Scientist: The target is a TusA family sulfurtransferase from Vibrio: MADNLLDLRSERCPMALLLAKRFIKKHTSNTMIGILVQDKSSCHDIERYIKAQGFAYSIEHDEGECLISLKKDN
The starting nanobody, numbered sequentially along its chain, is: QVQLQESGGGLVQAGGSLRLSCAASGSTRRLVLEGWYRQAPGKQRELLASIFSGGITNYADSVKDRFTISRDNAKNTVYLQINSLKPEDTAVYYCNSTRGRVGGPPEDYWGQGTQVTVSS

Predicted complex (target, then binder):
């Protein structure tokens, strides 16, 4: 499922948010998407975007990294 | 390197159940997305269920009400409970685990598969 995971740990704002939006938009409905982020501001910005879109999501924080996991609606 | 070992397959009568296991060993840190696939003879491999380390799951419509994916984080093991089995569920079942890679595409790992055979 490598096509469903995007690793943005080498990116910072604003590029991380732009890449996350593009990745989410390219997937169809009823798809699981994961995004790995190191930059705290980027994690927050991406969460805000996902929340505004109404997707079900969760965020895990581990050793200073964040994993955003989401399911695009049906 | 990550090794995935499937187990729990076998021969079962229609209407029966099995629990498939996928144990990960080796460098298992940051395995964040796991899935179960199956492939019947002459068919394409299909994704059945997937789970993130944080617990979000997804299911193929064909199995949504009969299959349940779960994860035991302490054991680095992913399970697939397969209920109300039908002859058309006969296939090799594969687990897949995915890890992020900084500066590159994610890494996919596959098990060797476990056979499930459902007799009528």
């Amino acid at each position: 499922m490598a096509d469903n995971l995007l690793d943005l740990r080498s990116e910072r704002c604003p590029m991380a948010l732009l890449l996350a939006k593009r990745f989410i938009k390219k997937h169809t409905s009823n798809t699981m998407i994961g995004i790995l982020v190191q930059d705290k501001s980027s994690c927050h910005d991406i969460e805000r975007y996902i929340k505004a879109q109404g997707f079900a999501y969760s965020i895990e924080h581990d050793e200073g990294e964040c994993l955003i996991s989401l399911k695009k609606d049906n | 390197q990550v090794q995935l070992q499937e187990s729990g397959g076998g021969l079962v009568q229609a209407g029966g159940s099995l629990r498939l296991s996928c144990a990960a060993s080796g460098s298992t840190r940051r395995l964040v997305l796991e899935g179960w696939y199956r492939q019947a003879p002459g068919k394409q491999r299909e994704l059945l269920a997937s789970i993130f380390s944080g617990g979000i799951t997804n299911y193929a419509d064909s199995v949504k009400d009969r299959f349940t994916i779960s994860r035991d984080n302490a054991k680095n093991t992913v399970y697939l409970q397969i209920n109300s089995l039908k002859p058309e569920d006969t296939a090799v079942y594969y687990c897949n685990s995915t890890r992020g890679r900084v500066g590159g595409p994610p890494e996919d790992y596959w098990g060797q598969g476990t056979q499930v055979t459902v007799s009528s």

Colleague: Every structure and outcome here is a computed prediction, with nothing measured in a lab.

Scientist: What happens when the binder's CDR1 takes arginine 29 to tyrosine and arginine 30 to tyrosine?

Colleague: Arg29 forms a salt bridge with target Glu63, and Arg30 with Asp62, Glu63 and Glu65. The pair is predicted to destabilize the complex, so the starting design remains the current lead. Tyr29 has no lasting contact, while Tyr30 hydrogen bonds to target Arg9 and Glu65. This acidic patch probably prefers positive charge.

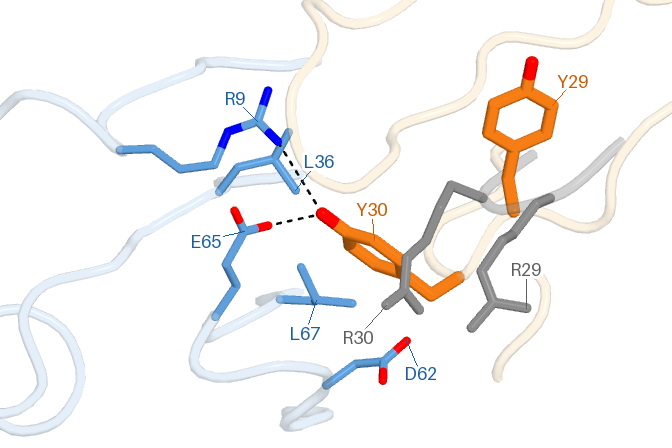
Arginines 29 and 30 to tyrosine near target Arg9, Asp62 and Glu65, with old side chains gray, new ones orange and target residues blue. Only one of the repeated predictions is pictured each time, with dashes for its possible hydrogen bonds; the discussion ignores those that don't recur across predictions.

Scientist: And serine 53 to threonine, in CDR2?

Colleague: Ser53 hydrogen bonds to target Glu60. The mutation is predicted to stabilize the complex, making this the current lead. Thr53 keeps the bond, and binder Ile56 gains contact with target Met32. The branched side chain may steady the loop.

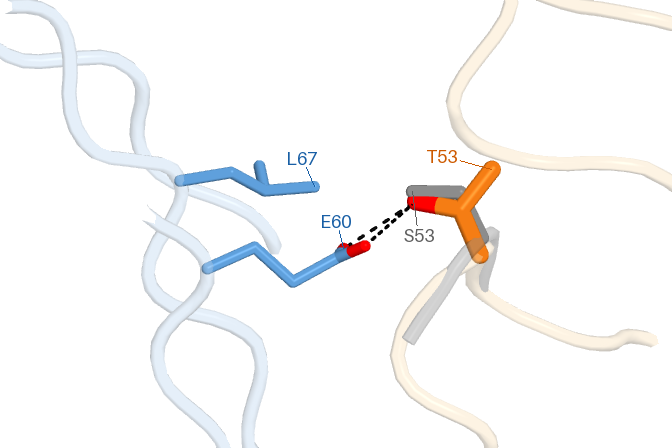
Serine 53 to threonine beside target Glu60 and Leu67.

Scientist: What about glycine 35 to isoleucine with threonine 98 to methionine?

Colleague: Gly35 grazes target Met1. Thr98, in CDR3, bonds to Met1's backbone and rests against Ala2 and Leu5. Together they are predicted to destabilize the complex severely, and no reliable binding arrangement emerges. Either larger residue might crowd the target's N-terminus.

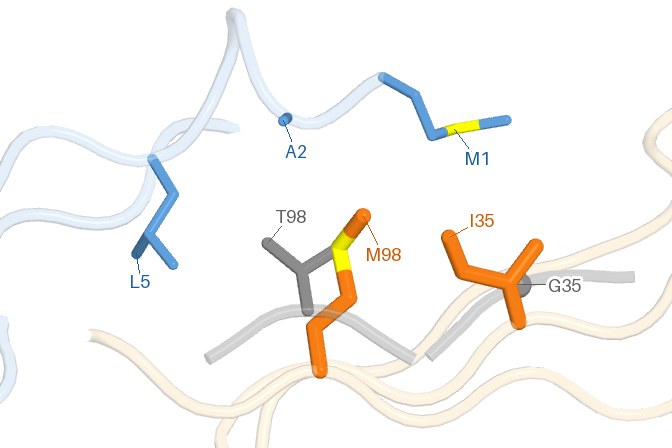
Glycine 35 to isoleucine and threonine 98 to methionine near target Met1, Ala2 and Leu5.

Scientist: Suppose the only mutation is threonine 98 to tyrosine.

Colleague: That replaces the same contacts with the target's N-terminus. Strong destabilization is predicted, and the model cannot place the binder with confidence. The ring is probably too bulky here.

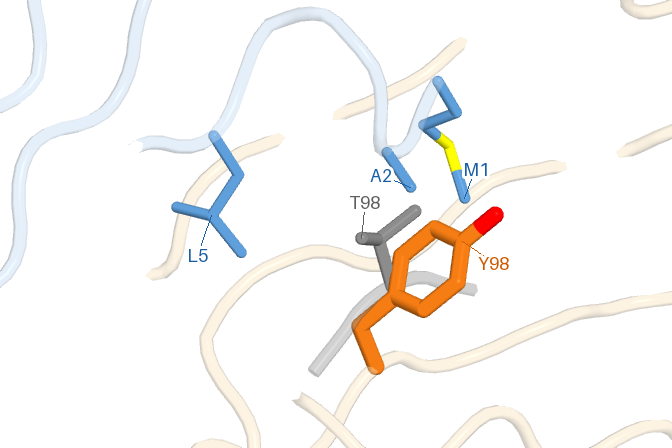
Threonine 98 to tyrosine near target Met1, Ala2 and Leu5.

Scientist: Further along CDR3, how do glycine 100 to isoleucine and valine 102 to tryptophan fare?

Colleague: Gly100 only brushes the target, while Val102 lies against its Arg9 and makes a backbone bond to Asp7. This mutant is predicted to stabilize the complex greatly and becomes the current lead. Ile100 packs against target Leu5, Asp7 and Leu36, and Trp102 against Arg9. Covering those leucines plausibly helps, though either mutation could contribute.

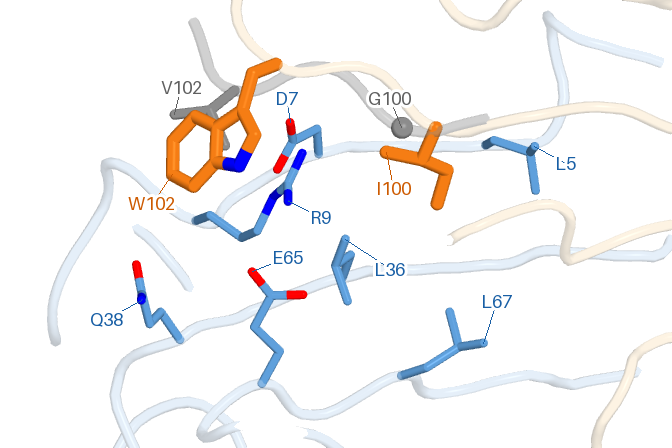
Glycine 100 to isoleucine and valine 102 to tryptophan near target Leu5, Asp7, Arg9 and Leu36.

Scientist: How about arginine 30 to histidine with isoleucine 56 to leucine?

Colleague: Arg30 now engages target Leu36, Asp62 and Glu65, and Ile56 covers Met32, Ala56 through Ser58, Leu70 and Lys71. The prediction is a less stable complex. His30 makes just a hydrogen bond to Glu65, and Leu56 loses Tyr57, Ser58 and Lys71. Both lost charge and poorer fit may matter.

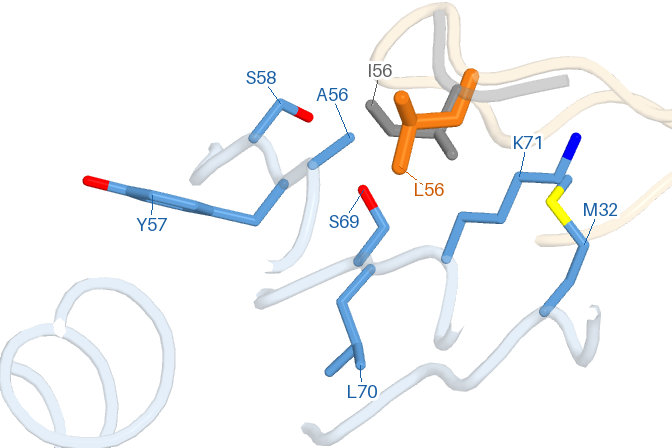
Isoleucine 56 to leucine beside target Met32, Ala56, Tyr57 and Ser58.

Scientist: What of threonine 98 to asparagine, tryptophan 102 to arginine and proline 106 to asparagine?

Colleague: Thr98 and Pro106 both contact target Ala2 and Leu5, and Trp102 contacts Arg9. The trio is predicted to stabilize the complex and becomes the current lead. Both asparagines hydrogen bond to the target's backbone at Ala2, with Asn106 also reaching Leu5. Arg102 forms a salt bridge with Glu65, despite Arg9's nearby positive charge. These polar links probably share the credit.

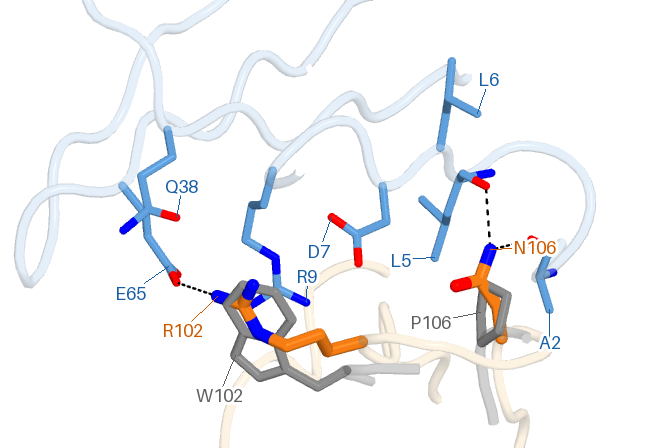
Tryptophan 102 to arginine and proline 106 to asparagine near target Ala2, Leu5, Arg9 and Glu65.

Scientist: And arginine 102 to lysine, glutamate 107 to lysine and aspartate 108 to glutamate?

Colleague: Arg102 has that salt bridge, and the other two skim target Ala2. Predicted stability is about the same, so the current lead stays. Lys102 loses the bridge while Glu108 bonds to target Met1's backbone, and the effects may cancel.

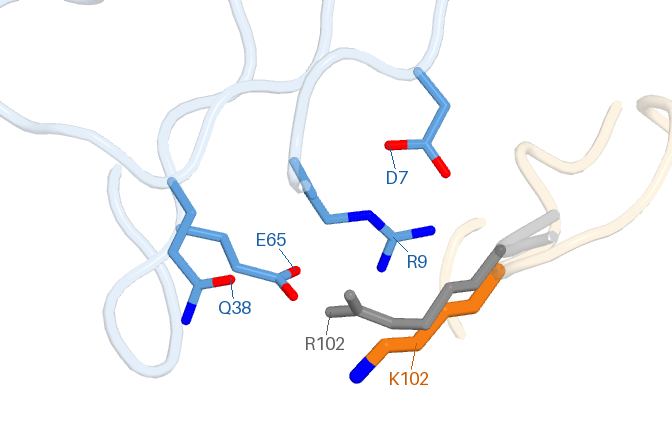
Arginine 102 to lysine near target Arg9 and Glu65.

Scientist: Binder Arg99 hardly reaches target Leu5. What does arginine 99 to phenylalanine do?

Colleague: It is predicted to destabilize the complex. Phe99 is just as peripheral, so its own contacts don't explain this. Binder Phe52 loses target Leu5 and binder Asn98 stops packing against Ala2, suggesting an indirect shift.

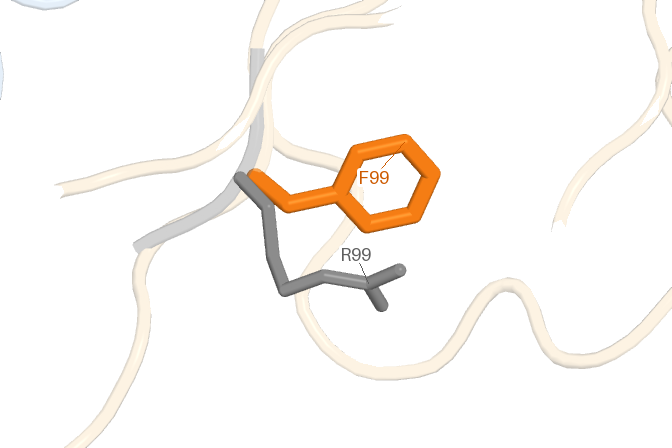
Arginine 99 to phenylalanine, with no target residue close enough to draw.

Scientist: What about asparagine 96 to aspartate?

Colleague: Asn96 is now only marginally in touch with target Met1. Predicted stability is essentially unchanged, and the mutation isn't kept. Asp96 stays at the fringe, where the charge seems to matter little.

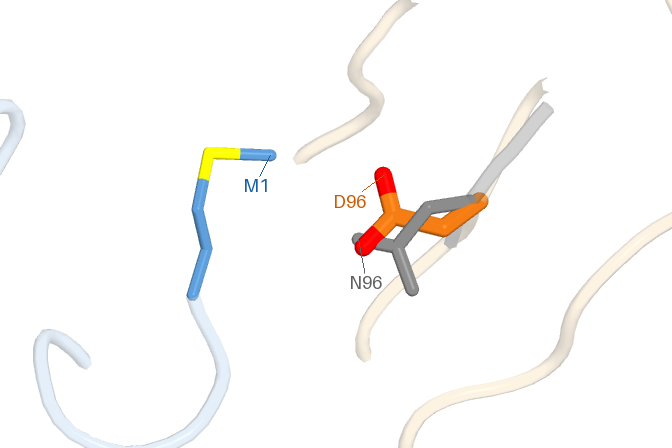
Asparagine 96 to aspartate near target Met1.

Scientist: And asparagine 98 to leucine?

Colleague: Asn98 nestles against target Met1 and Ala2, bonding to Ala2's backbone. Here the model predicts a large destabilization. Leu98 touches Leu5 instead, and several CDR1 contacts disappear. A side chain that cannot make the hydrogen bond may seat the binder differently.

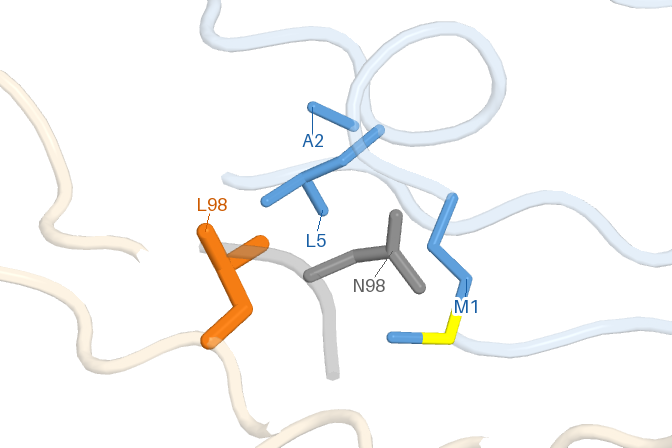
Asparagine 98 to leucine near target Met1, Ala2 and Leu5.

Scientist: What follows from isoleucine 100 to serine?

Colleague: Ile100 sits against target Leu5, Asp7 and Leu36. The swap is predicted to destabilize the complex. Ser100 keeps only Asp7, which supports the idea that the leucines want a hydrophobic partner.

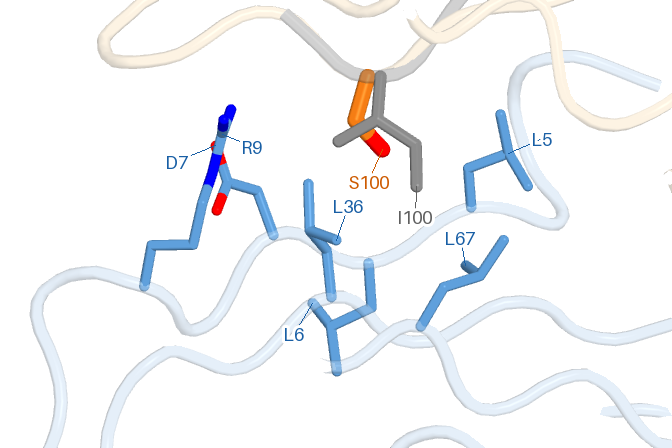
Isoleucine 100 to serine near target Leu5, Asp7 and Leu36.

Scientist: Consider arginine 30 to proline, asparagine 58 to aspartate and arginine 101 to phenylalanine.

Colleague: Arg30 pairs with target Glu65, Asn58 hydrogen bonds to Asn30's backbone and Lys71, and Arg101 grazes Asp7 and Arg9. The complex is predicted to be sharply destabilized. Asp58 gains a salt bridge to Lys71 but loses the backbone bond, and Phe101's backbone bonds to Arg9. Pro30 touches only Asp62, and binder Val32 leaves target Leu5 and Leu67. Proline may distort CDR1, but no mutation can be singled out.

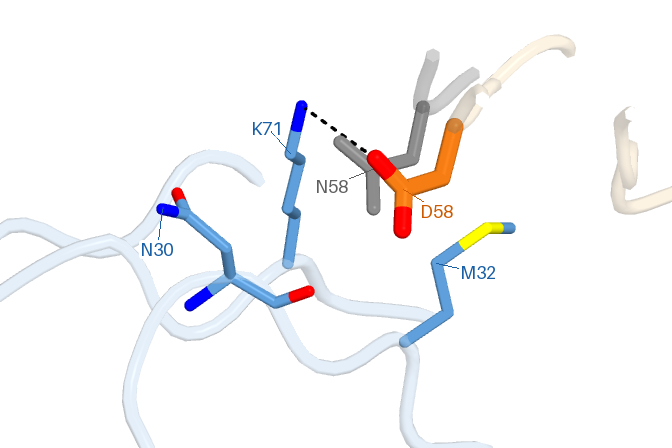
Asparagine 58 to aspartate beside target Asn30, Met32 and Lys71.

Scientist: How do asparagine 98 to aspartate and arginine 102 to histidine compare with the current lead?

Colleague: The old residues bond to target Ala2 and Glu65, respectively. This pair is predicted to destabilize the complex. Asp98 preserves asparagine's contacts, while His102 trades the salt bridge for a hydrogen bond to target Asp7. The mutant's more negative charge may suit this acidic target poorly.

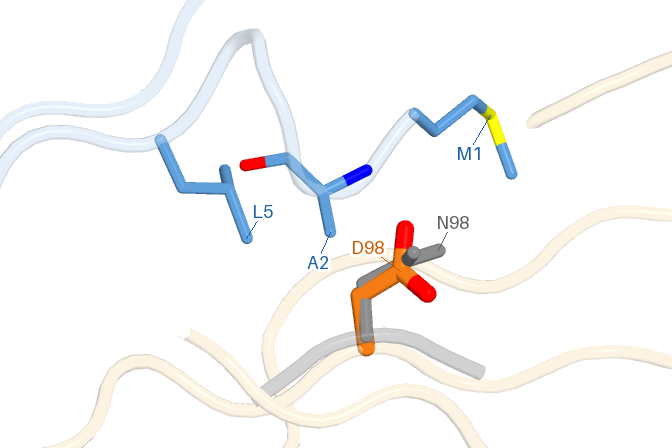
Asparagine 98 to aspartate near target Met1, Ala2 and Leu5.

Scientist: And glycine 35 to arginine, where glycine just brushes target Met1?

Colleague: Destabilization is predicted. Arg35 scarcely reaches target Asn4, and binder Leu33, Leu47 and Ser50 all lose Met1. Glycine probably leaves room for that methionine.

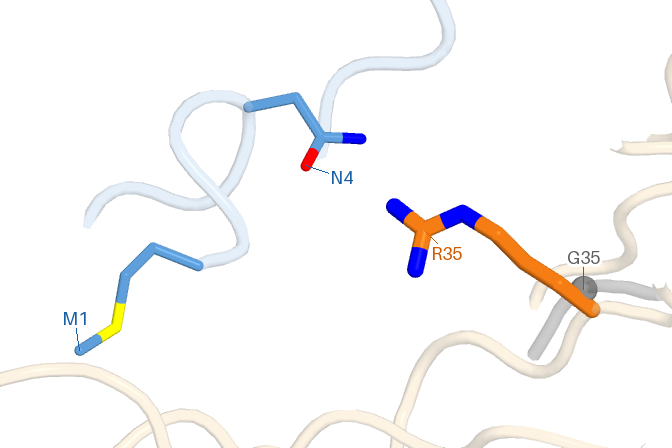
Glycine 35 to arginine near target Met1 and Asn4.

Scientist: What about arginine 30 to lysine with threonine 53 to valine?

Colleague: Arg30 contacts target Leu36, Asp62 and Glu65, and Thr53 bonds to Glu60. The complex is predicted to lose stability. Lys30 forms salt bridges with Asp62 and Glu65, but binder Arg29 loses its own to both. Val53 lacks the hydroxyl for Glu60. Either loss could be responsible.

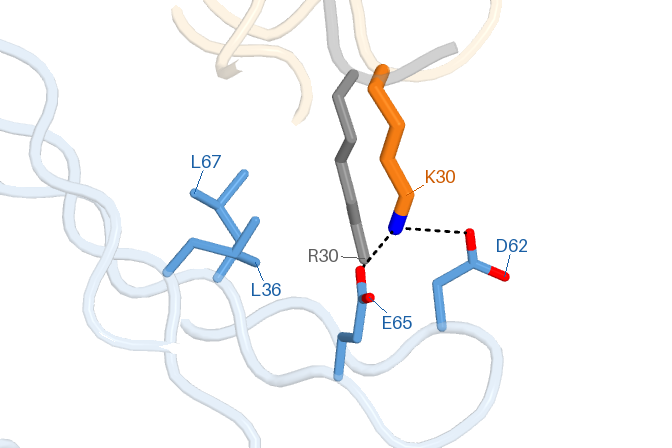
Arginine 30 to lysine near target Leu36, Asp62 and Glu65.

Scientist: How does asparagine 98 to tryptophan fare?

Colleague: It replaces the residue that touches target Met1 and bonds to Ala2, and is predicted to destabilize the complex heavily. Trp98 merely leans on Ala2, and CDR1 again sheds contacts. As with methionine, tyrosine and leucine, a larger, greasier side chain seems to fit badly.

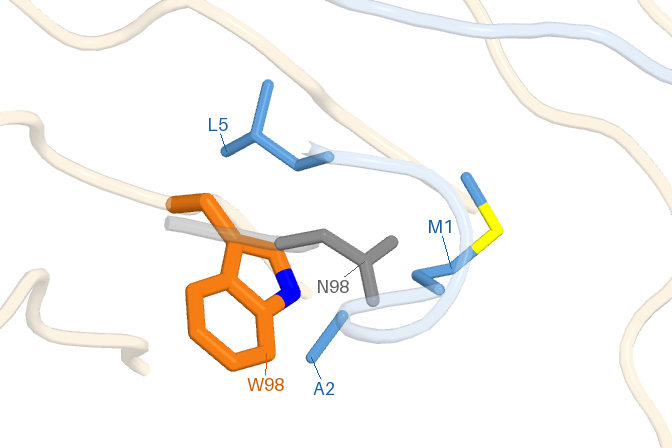
Asparagine 98 to tryptophan near target Met1, Ala2 and Leu5.

Scientist: And arginine 99 to lysine?

Colleague: Arg99 skims target Leu5. No appreciable change in stability is predicted, and the current lead stands. Lys99 makes the same faint contact. Given phenylalanine's result, a flexible, positive side chain may be preferred.

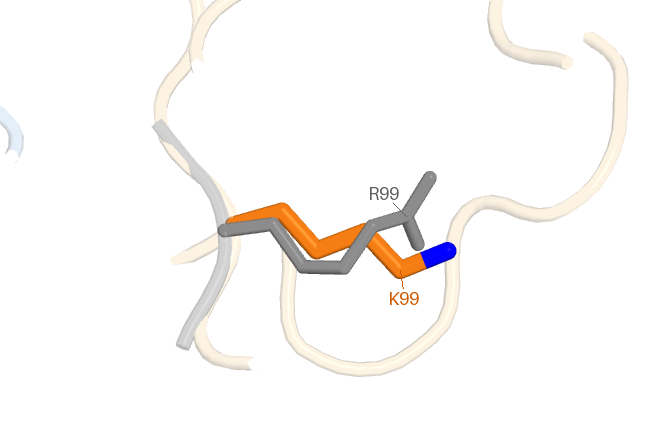
Arginine 99 to lysine, with no target residue near enough to show.

Scientist: What does aspartate 108 to glutamine do?

Colleague: Asp108 has only a glancing contact with target Ala2. Predicted stability stays about level, so the mutation isn't adopted. Gln108 has no persistent target contact, suggesting this position contributes little.

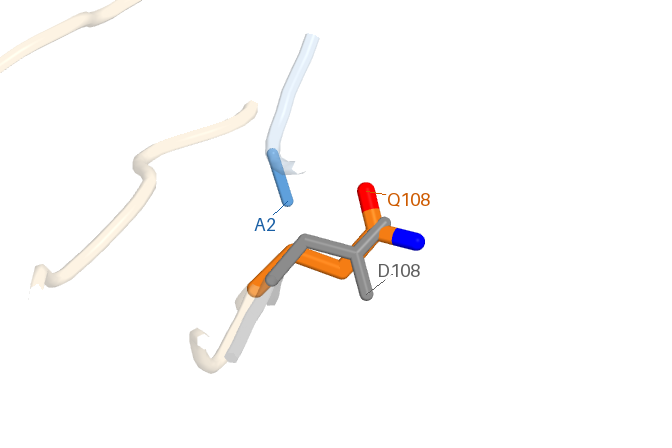
Aspartate 108 to glutamine near target Ala2.

Scientist: Which design comes out best overall?

Colleague: The one carrying serine 53 to threonine, threonine 98 to asparagine, glycine 100 to isoleucine, valine 102 to arginine and proline 106 to asparagine. It is predicted to form a far more stable complex than the start, with a confidently modelled interface.
Its sequence is: QVQLQESGGGLVQAGGSLRLSCAASGSTRRLVLEGWYRQAPGKQRELLASIFTGGITNYADSVKDRFTISRDNAKNTVYLQINSLKPEDTAVYYCNSNRIRRGGPNEDYWGQGTQVTVSS

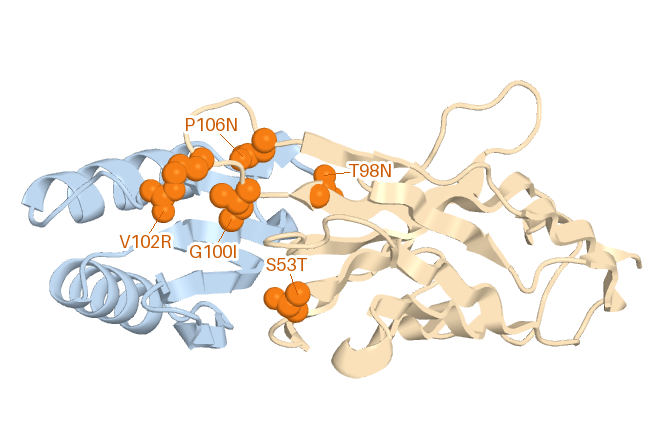
The whole final complex, with the target pale blue, the binder pale orange and side chains that differ from the start as orange spheres.

Scientist: So what does this target want from a binder?

Colleague: The predictions favor arginines at binder positions 29 and 30 facing the target's acidic patch of Asp62, Glu63 and Glu65, with Arg102 also reaching Glu65. They favor hydrophobic Ile100 over target Leu5 and Leu36, threonine's hydroxyl at 53 for Glu60, and asparagines at 98 and 106 for the target's N-terminal backbone. Binder Phe52, Ile56 and Asn58 cover the strands around target Met32, though none is varied alone. Binder positions 96, 107 and 108 appear tolerant. The predictions argue against bulky or hydrophobic residues at 98, filling the space beside Gly35, phenylalanine at 99, serine at 100 and stripping positive charge from CDR1.